# A minibinder for a fungal 4'-phosphopantetheinyl transferase domain

The target is a 4'-phosphopantetheinyl transferase domain-containing protein from the fungal group Hypocreomycetidae, and the sequence may cover only one of its domains. The binder is a helical miniprotein of 65 residues.

Target sequence: MKPPKPILPFPFPLYVGTDICRVSRILSLLTNPTRGRRFVDRVLSPEERALSRVRRVLGERYHGTGPWGDLKTAEFIAGRFAAKEAAFKAHPFRRLTWHDIVIRPADESEESGPIVAVIRGEEADQMSMVSISHDGDYATAVCLGFNPMNQAYDTT

Starting binder: NADDDFIDLMLKIYRLKRRYPGSGAEEPEDFEEMIENFDESEYPEEFAEETAEIRELLEEYRRRR

Computed backbone of the complex, before any changes:
């Protein structure tokens, strides 16, 4: 008589999150410049908005009051939106806000190249891995979240 | 202002639907439709604080627009 085969736990404290975002939905938000600025302000933290890549994408008109965002802006923002949604899913034991997730270059001296998600915490920040891809009217992202078992999780 | 309320509502509802799509699982085509179709009764009691917060923001949004 054979015992049932067990399903052994995944041997790493890692969770996977993914998301897909339609670029045209983001573009429609940006066509209302007040809503567009609010959306970006709510989703991207001040630290993220200060990064060289993000400043260039938003442009000088972002800081004014008139029209500012275009399709290239919407593509970038949709990617960041998808990445943060993926990061939310990859940290299922945390109640993160949009600004608790900082998407930035892995190498701070580079404007482009691989990105990471820095997850803000009370005692320490946690790096998690993230990747973004675009095709047509879609941006998609995957996040590999590190969730160690003996860490107190922020529930606020 | 109404645009701020719209974005705040949209983001809260969007995140809730990603965790619990509800009984009417069809995704609306745009964010305005998603807000207008929000139905608190589709969510179980464990989401009650979150859905009550959304209800209050909806009332403020409707007042200001």
């Amino acid at each position: 008589m054979k015992p049932p085969k067990p399903i052994l736990p995944f041997p790493f404290p890692l969770y996977v999150g993914t998301d897909i975002c339609r670029v045209s939905r983001i573009l429609s938000l940006l066509t209302n410049p007040t809503r567009g600025r609010r959306f970006v302000d709510r989703v991207l933290s001040p630290e993220e908005r200060a990064l060289s890549r993000v400043r260039r994408v938003l442009g000088e008109r972002y800081h004014g009051t008139g029209p500012w965002g275009d399709l290239k802006t919407a593509e970038f923002i949709a990617g960041r939106f998808a990445a943060k949604e993926a990061a939310f899913k990859a940290h299922p034991f945390r109640r993160l806000t949009w600004h608790d997730i900082v998407i930035r270059p892995a190498d701070e001296s580079e404007e482009s190249g691989p990105i990471v998600a820095v997850i803000r915490g009370e005692e320490a920040d946690q790096m998690s891995m993230v990747s973004i891809s675009h095709d047509g009217d879609y941006a998609t992202a995957v996040c590999l979240g590190f969730n160690p078992m003996n860490q107190a999780y922020d529930t606020t | 202002n109404a645009d701020d309320d719209f974005i705040d509502l949209m983001l809260k509802i969007y995140r809730l639907k990603r965790r619990y799509p509800g009984s009417g699982a069809e995704e609306p085509e745009d964010f305005e439709e998603m807000i207008e179709n929000f139905d608190e009764s589709e969510y179980p009691e464990e989401f009650a604080e979150e859905t009550a917060e959304i209800r209050e923001l909806l009332e403020e949004y409707r007042r200001r627009r």

The site is largely helical. It combines positively charged target residues, including Arg25, Arg35, Arg38 and Arg42, with a hydrophobic surface formed by Leu29, Phe39, Val43, Phe81, Phe88 and Trp98, and with the acidic Asp19 and Glu85. The binder lays its first helix across this surface, with some contact from its second.

All structures and outcomes here are computed predictions, and none has been checked by experiment. Each step makes one or more substitutions in the reference, the best design so far, and is compared with it.

## The start of the first helix

Q: What does D4N, near the binder's N-terminus, do in step 1?

A: Predicted affinity rises. Binder Asp4 lies against target Arg38 and forms a salt bridge with it. Asparagine, similar in size but neutral, keeps the packing and gives up the bridge, while binder Asp3 gains a hydrogen bond to target Asn32. The charge at position 4 seems dispensable, perhaps because binder Asp8 also pairs with Arg38, and the new hydrogen bond may account for the gain. D4N becomes part of the reference.

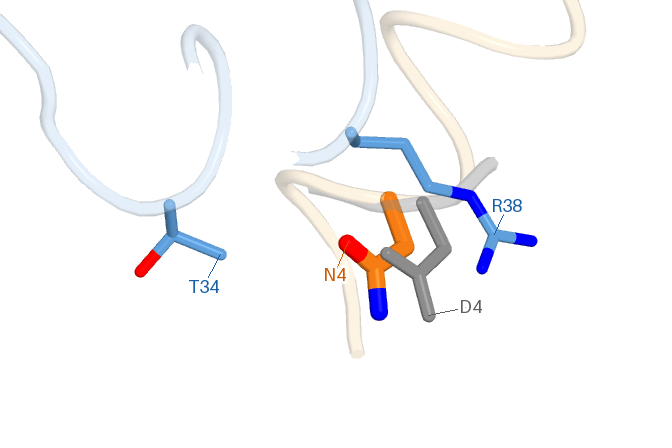
D4N beside target Thr34 and Arg38, with the old side chain in gray, the new one in orange and target residues in blue. Each close-up shows one of several predicted models, with close polar atoms joined by dashes; a bond that most other predictions lack is treated as absent in the text.

Q: How does the binder respond to F6Y in step 2?

A: It is predicted to bind far worse. Binder Phe6 rests against target Arg35, an arrangement that suits an aromatic ring. Tyrosine adds only a hydroxyl, yet the variant cannot be placed reliably on the target. The hydroxyl may lack room or a polar partner, though the contacts do not show why the effect is so large. Phe6 stays.

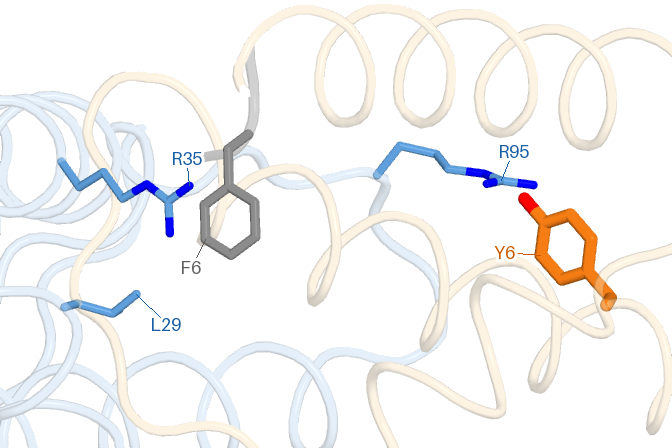
F6Y laid onto the reference pose, with target Leu29, Arg35 and Arg95.

Q: Step 3 tries N4Y+I7Y in the same helix. What follows?

A: The result is a large predicted loss. In the reference, binder Asn4 touches target Arg38, and Ile7 nestles among target Arg35, Arg38 and Phe39. With tyrosine at both positions, no dependable binding arrangement emerges. The bulky rings may crowd a close-fitting part of the interface, but their effects cannot be separated. Neither is kept.

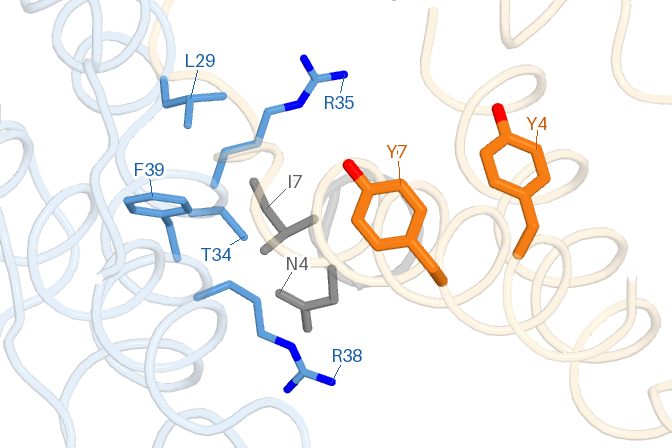
N4Y+I7Y overlaid on the reference pose, near target Arg35, Arg38 and Phe39.

## The first helix and its neighbors

Q: What happens with F6Y+E29D in step 4?

A: The pair is expected to reduce affinity sharply. Binder Phe6 normally leans on target Arg35, while Glu29, in a binder loop, only grazes target Arg25. The variant's position on the target is uncertain. F6Y alone behaves this way in step 2, so it is enough to explain the result, which says little about E29D. The reference is unchanged.

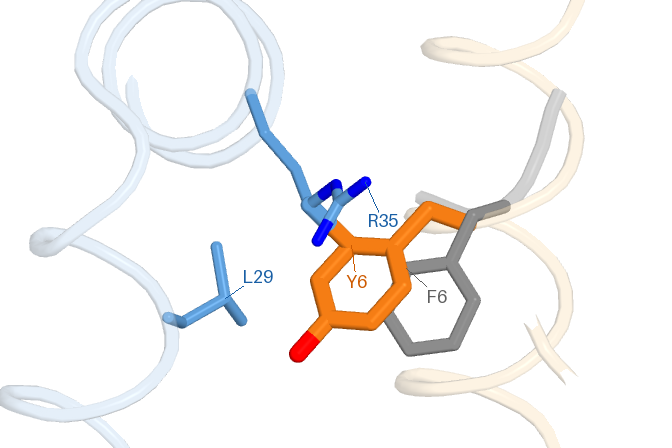
The F6Y substitution, shown with target Leu29 and Arg35.

Q: Step 5 pairs substitutions in the first and second helices, Y14D+F31D. How does it fare?

A: This variant is expected to be a stronger binder. Beforehand, binder Tyr14 packs against target Phe81 and Glu85, and Phe31 against target Arg25 and Leu29. Afterwards, Asp14 and Asp31 each form a salt bridge with Arg25, and Asp31 still packs against it.

Pairing with this arginine apparently outweighs the lost aromatic packing. It also seems to offset new like-charge approaches, between binder Asp14 and target Glu85 and between binder Arg18 and target Arg25. Neither substitution can be credited alone, and both enter the reference.

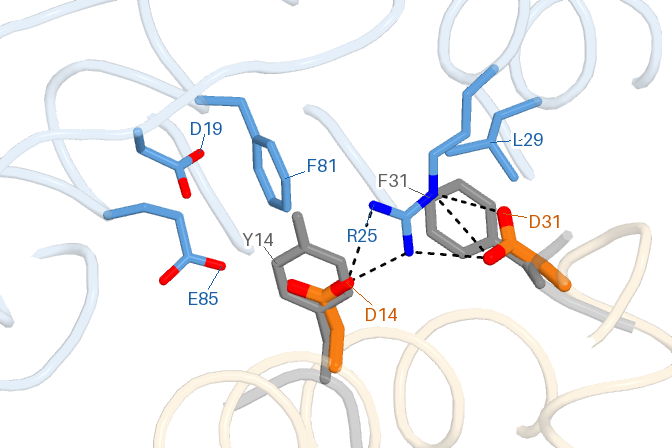
Y14D+F31D among target Asp19, Arg25, Leu29, Phe81 and Glu85.

Q: What comes of N4K+L11K, both in the first helix, in step 6?

A: Predicted affinity falls steeply. Binder Leu11 sits among target Phe39, Val43, Trp98 and Arg42, and Asn4 lies against target Arg38. The double lysine variant has no convincing modelled fit. Lys11 would bring a charge into mostly hydrophobic surroundings, and both lysines would face arginines, so either could be responsible. Both are dropped.

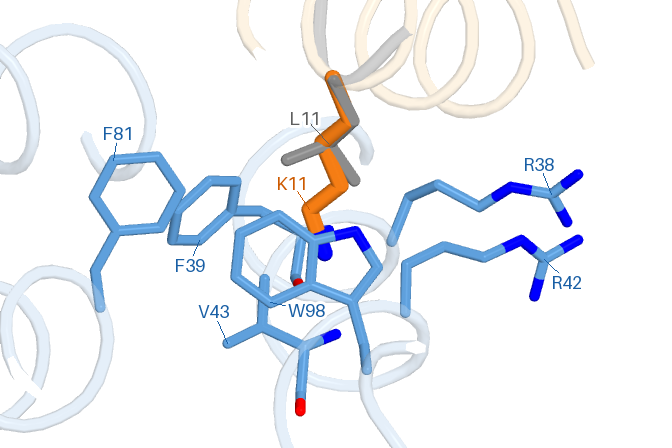
L11K laid onto the reference pose, with target Phe39, Arg42, Val43, Phe81 and Trp98.

## The loop after the first helix

Q: What is the effect of S23D in step 7?

A: Predicted affinity is essentially unchanged. Neither serine nor aspartate at this binder loop position makes lasting contact with the target. An added negative charge seems to offer little without a partner in reach, even at a site rich in arginine. The reference keeps Ser23.

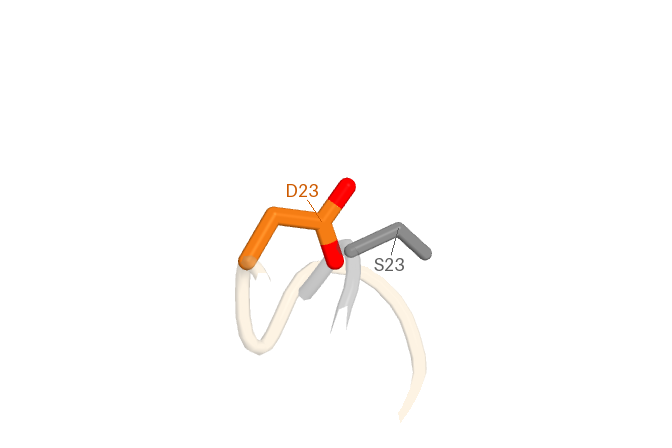
S23D, with no target residue close enough to be drawn.

Q: And E29D by itself, in step 8?

A: The variant is predicted to bind about as well as the reference. Binder Glu29 now just brushes target Arg22, and the shorter aspartate loses even that. So marginal a contact appears to matter little, which also supports F6Y as the cause of the loss in step 4. Glu29 is retained.

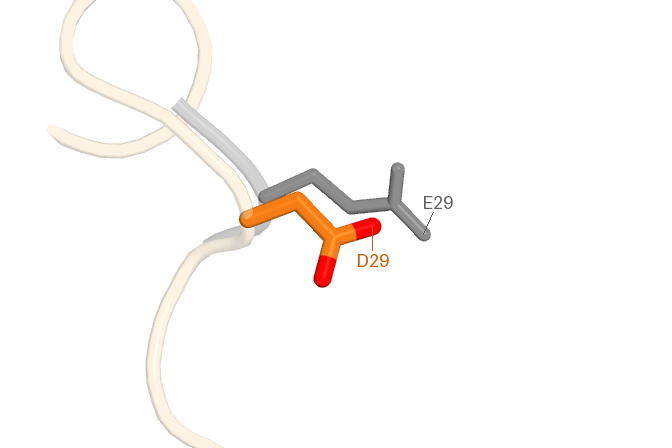
E29D, with no target residue near enough to appear.

## The middle of the first helix and the periphery

Q: Where does D8G, in the first helix, lead in step 9?

A: It leads to a large predicted loss. Binder Asp8 forms salt bridges with target Arg38 and Arg42, whereas glycine makes only faint contact with Arg42. Binder Asn4 gains a hydrogen bond to Arg42 and Ile7 now packs against it, but the hydrogen bond from binder Asp3 to target Asn32 disappears.

The new contacts apparently cannot replace the charge pairing, and glycine's flexibility may also loosen the helix. Asp8 stays.

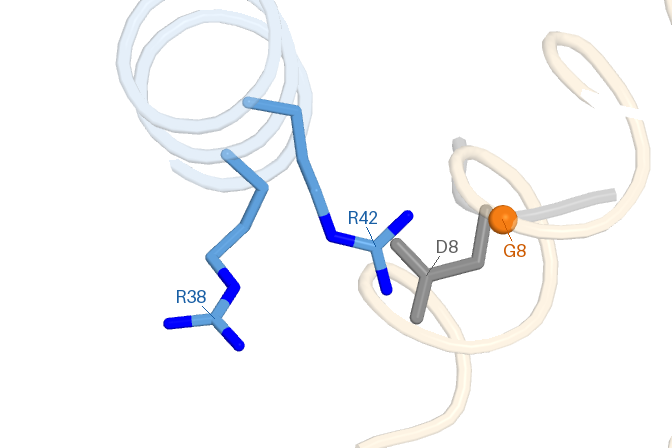
D8G beside target Arg38 and Arg42.

Q: Step 10 combines a loop position with one in the third helix, G24D+A48L. What results?

A: The design is expected to be a weaker binder. Neither position has a steady contact with the target before or after, so the interface does not explain this. An effect on the binder's own shape is possible, since glycine allows loop geometries that other residues disfavor and leucine needs more room than alanine. The pair is set aside.

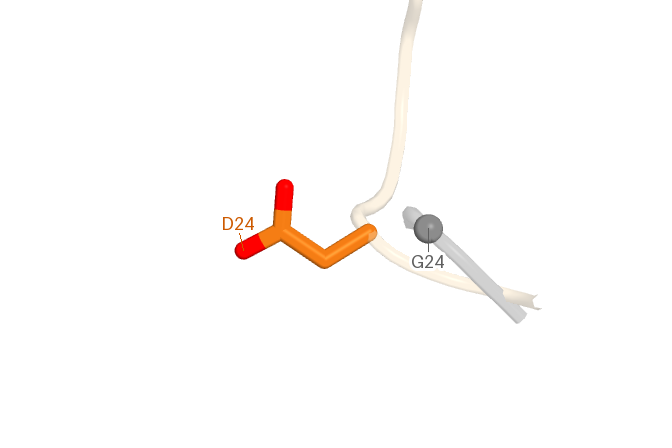
G24D, with no target residue within drawing range.

Q: How does L11Y do in step 11?

A: It is expected to reduce affinity greatly. Binder Leu11 fits against target Phe39, Arg42, Val43 and Trp98, and with tyrosine there the complex cannot be modelled with confidence. Although the pocket has aromatic walls, it probably does not suit a longer, rigid side chain with a polar tip. Leu11 remains.

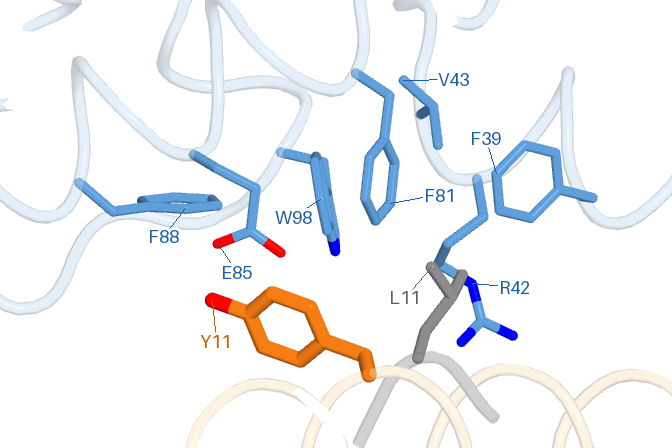
L11Y with target Phe39, Arg42, Val43, Phe81, Glu85, Phe88 and Trp98.

## Along the binding face of the first helix

Q: What does N4T+I7Q do in step 12?

A: The binder is predicted to bind much worse. In the reference, its Asn4 meets target Arg38, and its Ile7 covers target Phe39 along with Arg35 and Arg38. The variant finds no well-defined placement. As in step 3, losing isoleucine's compact, nonpolar side chain is a plausible cause, but position 4 changes both times and may share the responsibility. Neither substitution is adopted.

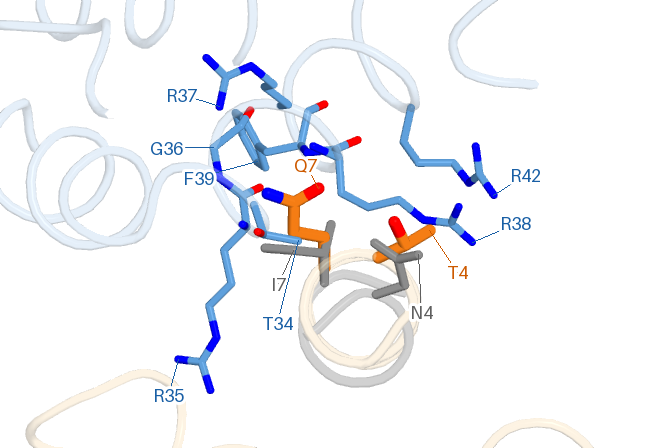
N4T+I7Q overlaid on the reference pose, near target Thr34, Arg35, Arg38, Phe39 and Arg42.

Q: What is the outcome of D3L+D8K in step 13?

A: Predicted affinity falls a long way. Binder Asp3 hydrogen-bonds to target Asn32, packs against Thr34 and Arg35, and forms a salt bridge with Arg35, while binder Asp8 pairs with target Arg38 and Arg42. The variant's binding mode is unresolved. Leucine cannot supply those polar interactions, and lysine would turn attraction into repulsion. Step 9 suggests that losing Asp8 could suffice, leaving the share of D3L unknown. Both aspartates stay.

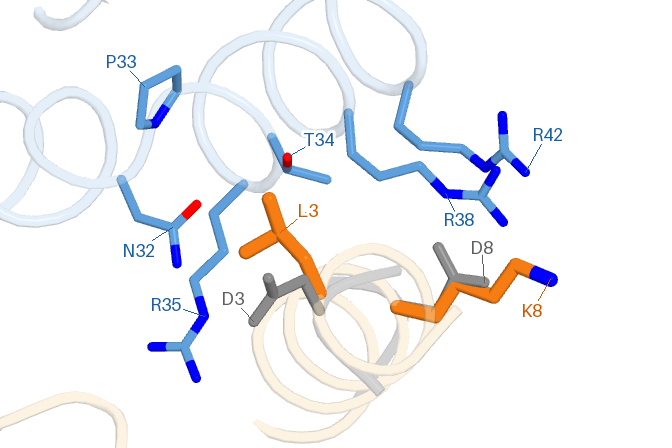
D3L+D8K laid onto the reference pose, with target Asn32, Thr34, Arg35, Arg38 and Arg42.

Q: What about L11I, in step 14?

A: This is expected to be a far weaker binder. Of leucine's target partners, Phe39, Arg42, Val43 and Trp98, isoleucine keeps only Trp98. Binder Asp3 also loses touch with target Asn32 and Thr34, and binder Asn4 with target Arg38. Further along, binder Asp14 gains packing with target Arg25, Arg15 a salt bridge with target Glu85, and Arg18 a hydrogen bond to the backbone of target Ile20.

Isoleucine branches closer to the backbone than leucine, and the pattern suggests that it fills the pocket poorly and shifts the helix. Taken with L11Y, this points to a need for the right shape as well as hydrophobicity. The reference keeps Leu11.

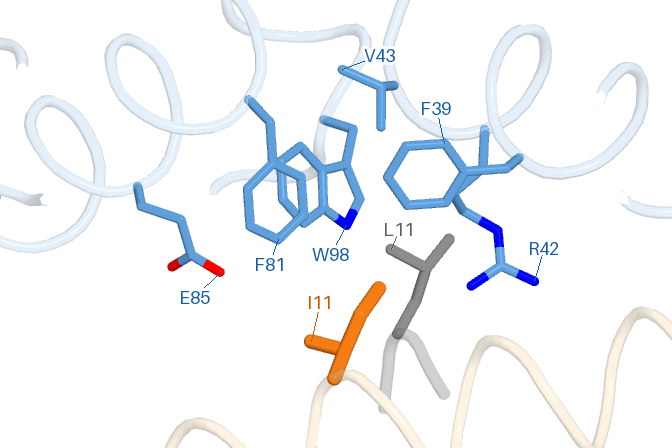
L11I among target Phe39, Arg42, Val43, Phe81, Glu85 and Trp98.

Q: How does D14E compare in step 15?

A: There is no clear predicted gain or loss. Like aspartate, binder Glu14 forms a salt bridge with target Arg25 and sits near the like-charged target Glu85. Its extra length adds packing against target Phe81 without evident benefit, so charge seems to matter more than reach. Asp14 is retained.

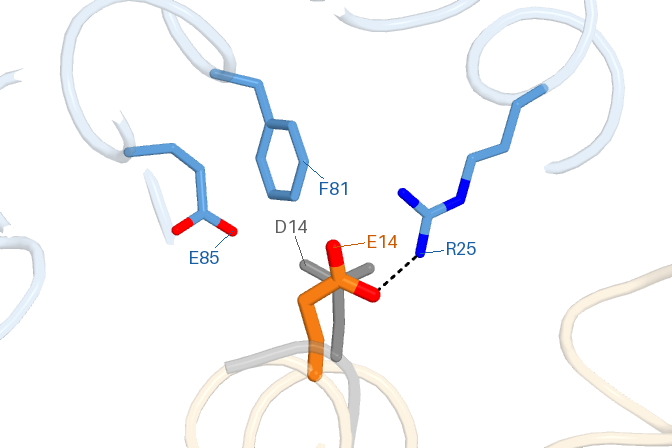
D14E with target Arg25, Phe81 and Glu85.

Q: Step 16 tries D3G+R15M, toward opposite ends of the first helix. What happens?

A: Predicted affinity drops sharply. Binder Asp3 engages target Asn32, Thr34 and Arg35, while binder Arg15 lies against target Phe88 and Trp98 and hydrogen-bonds to the backbone of Leu96. No trustworthy pose is found for the variant. Glycine removes the first side chain, and methionine might preserve the packing of the second but not its hydrogen bond. Either loss could matter, and neither substitution is kept.

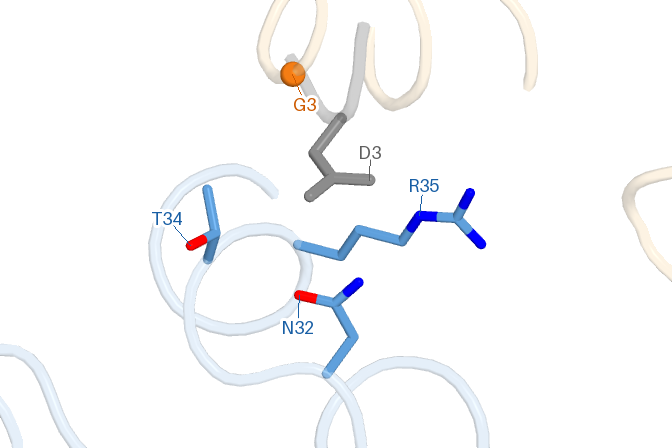
D3G overlaid on the reference pose, with target Asn32, Thr34 and Arg35.

## The interface as a whole

The best design is the one from step 5, carrying D4N+Y14D+F31D. It is predicted to bind far better than the starting binder, and its interface is modelled with confidence.

Final binder: NADNDFIDLMLKIDRLKRRYPGSGAEEPEDDEEMIENFDESEYPEEFAEETAEIRELLEEYRRRR

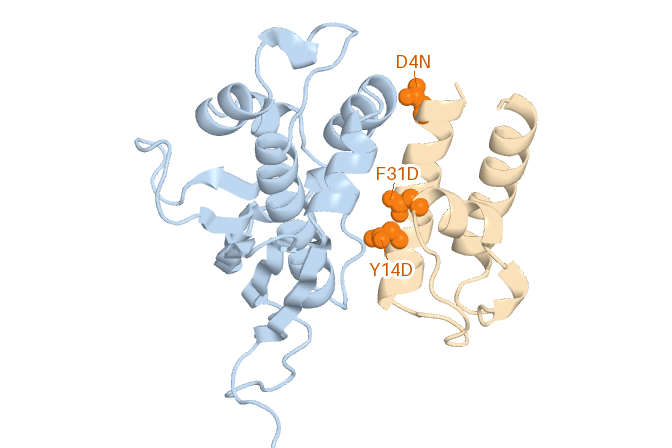
The final complex, with the target in pale blue, the binder in pale orange and side chains that differ from the start as orange spheres.

The predictions favor a helix with a closely fitted nonpolar center and acidic residues aimed at the target's arginines. The clearest preferences are for binder Leu11 in the pocket by target Phe39, Val43 and Trp98, binder Phe6 against target Arg35, and binder Asp8 between target Arg38 and Arg42. They also favor acids at binder positions 14 and 31 together, facing target Arg25, with aspartate or glutamate serving at 14. At position 4, neutral asparagine does better than aspartate.

Binder Asp3, Ile7 and Arg15 appear worth keeping for their charge pairing, nonpolar packing and backbone hydrogen bond, respectively, though each is changed only alongside another residue. The predictions argue against tyrosine at 6, removing the acid at 8, and reshaping the side chain at 11, even to isoleucine. Lysines facing the arginines also look unfavorable, and aspartates in the loop, out of the target's reach, bring no predicted gain.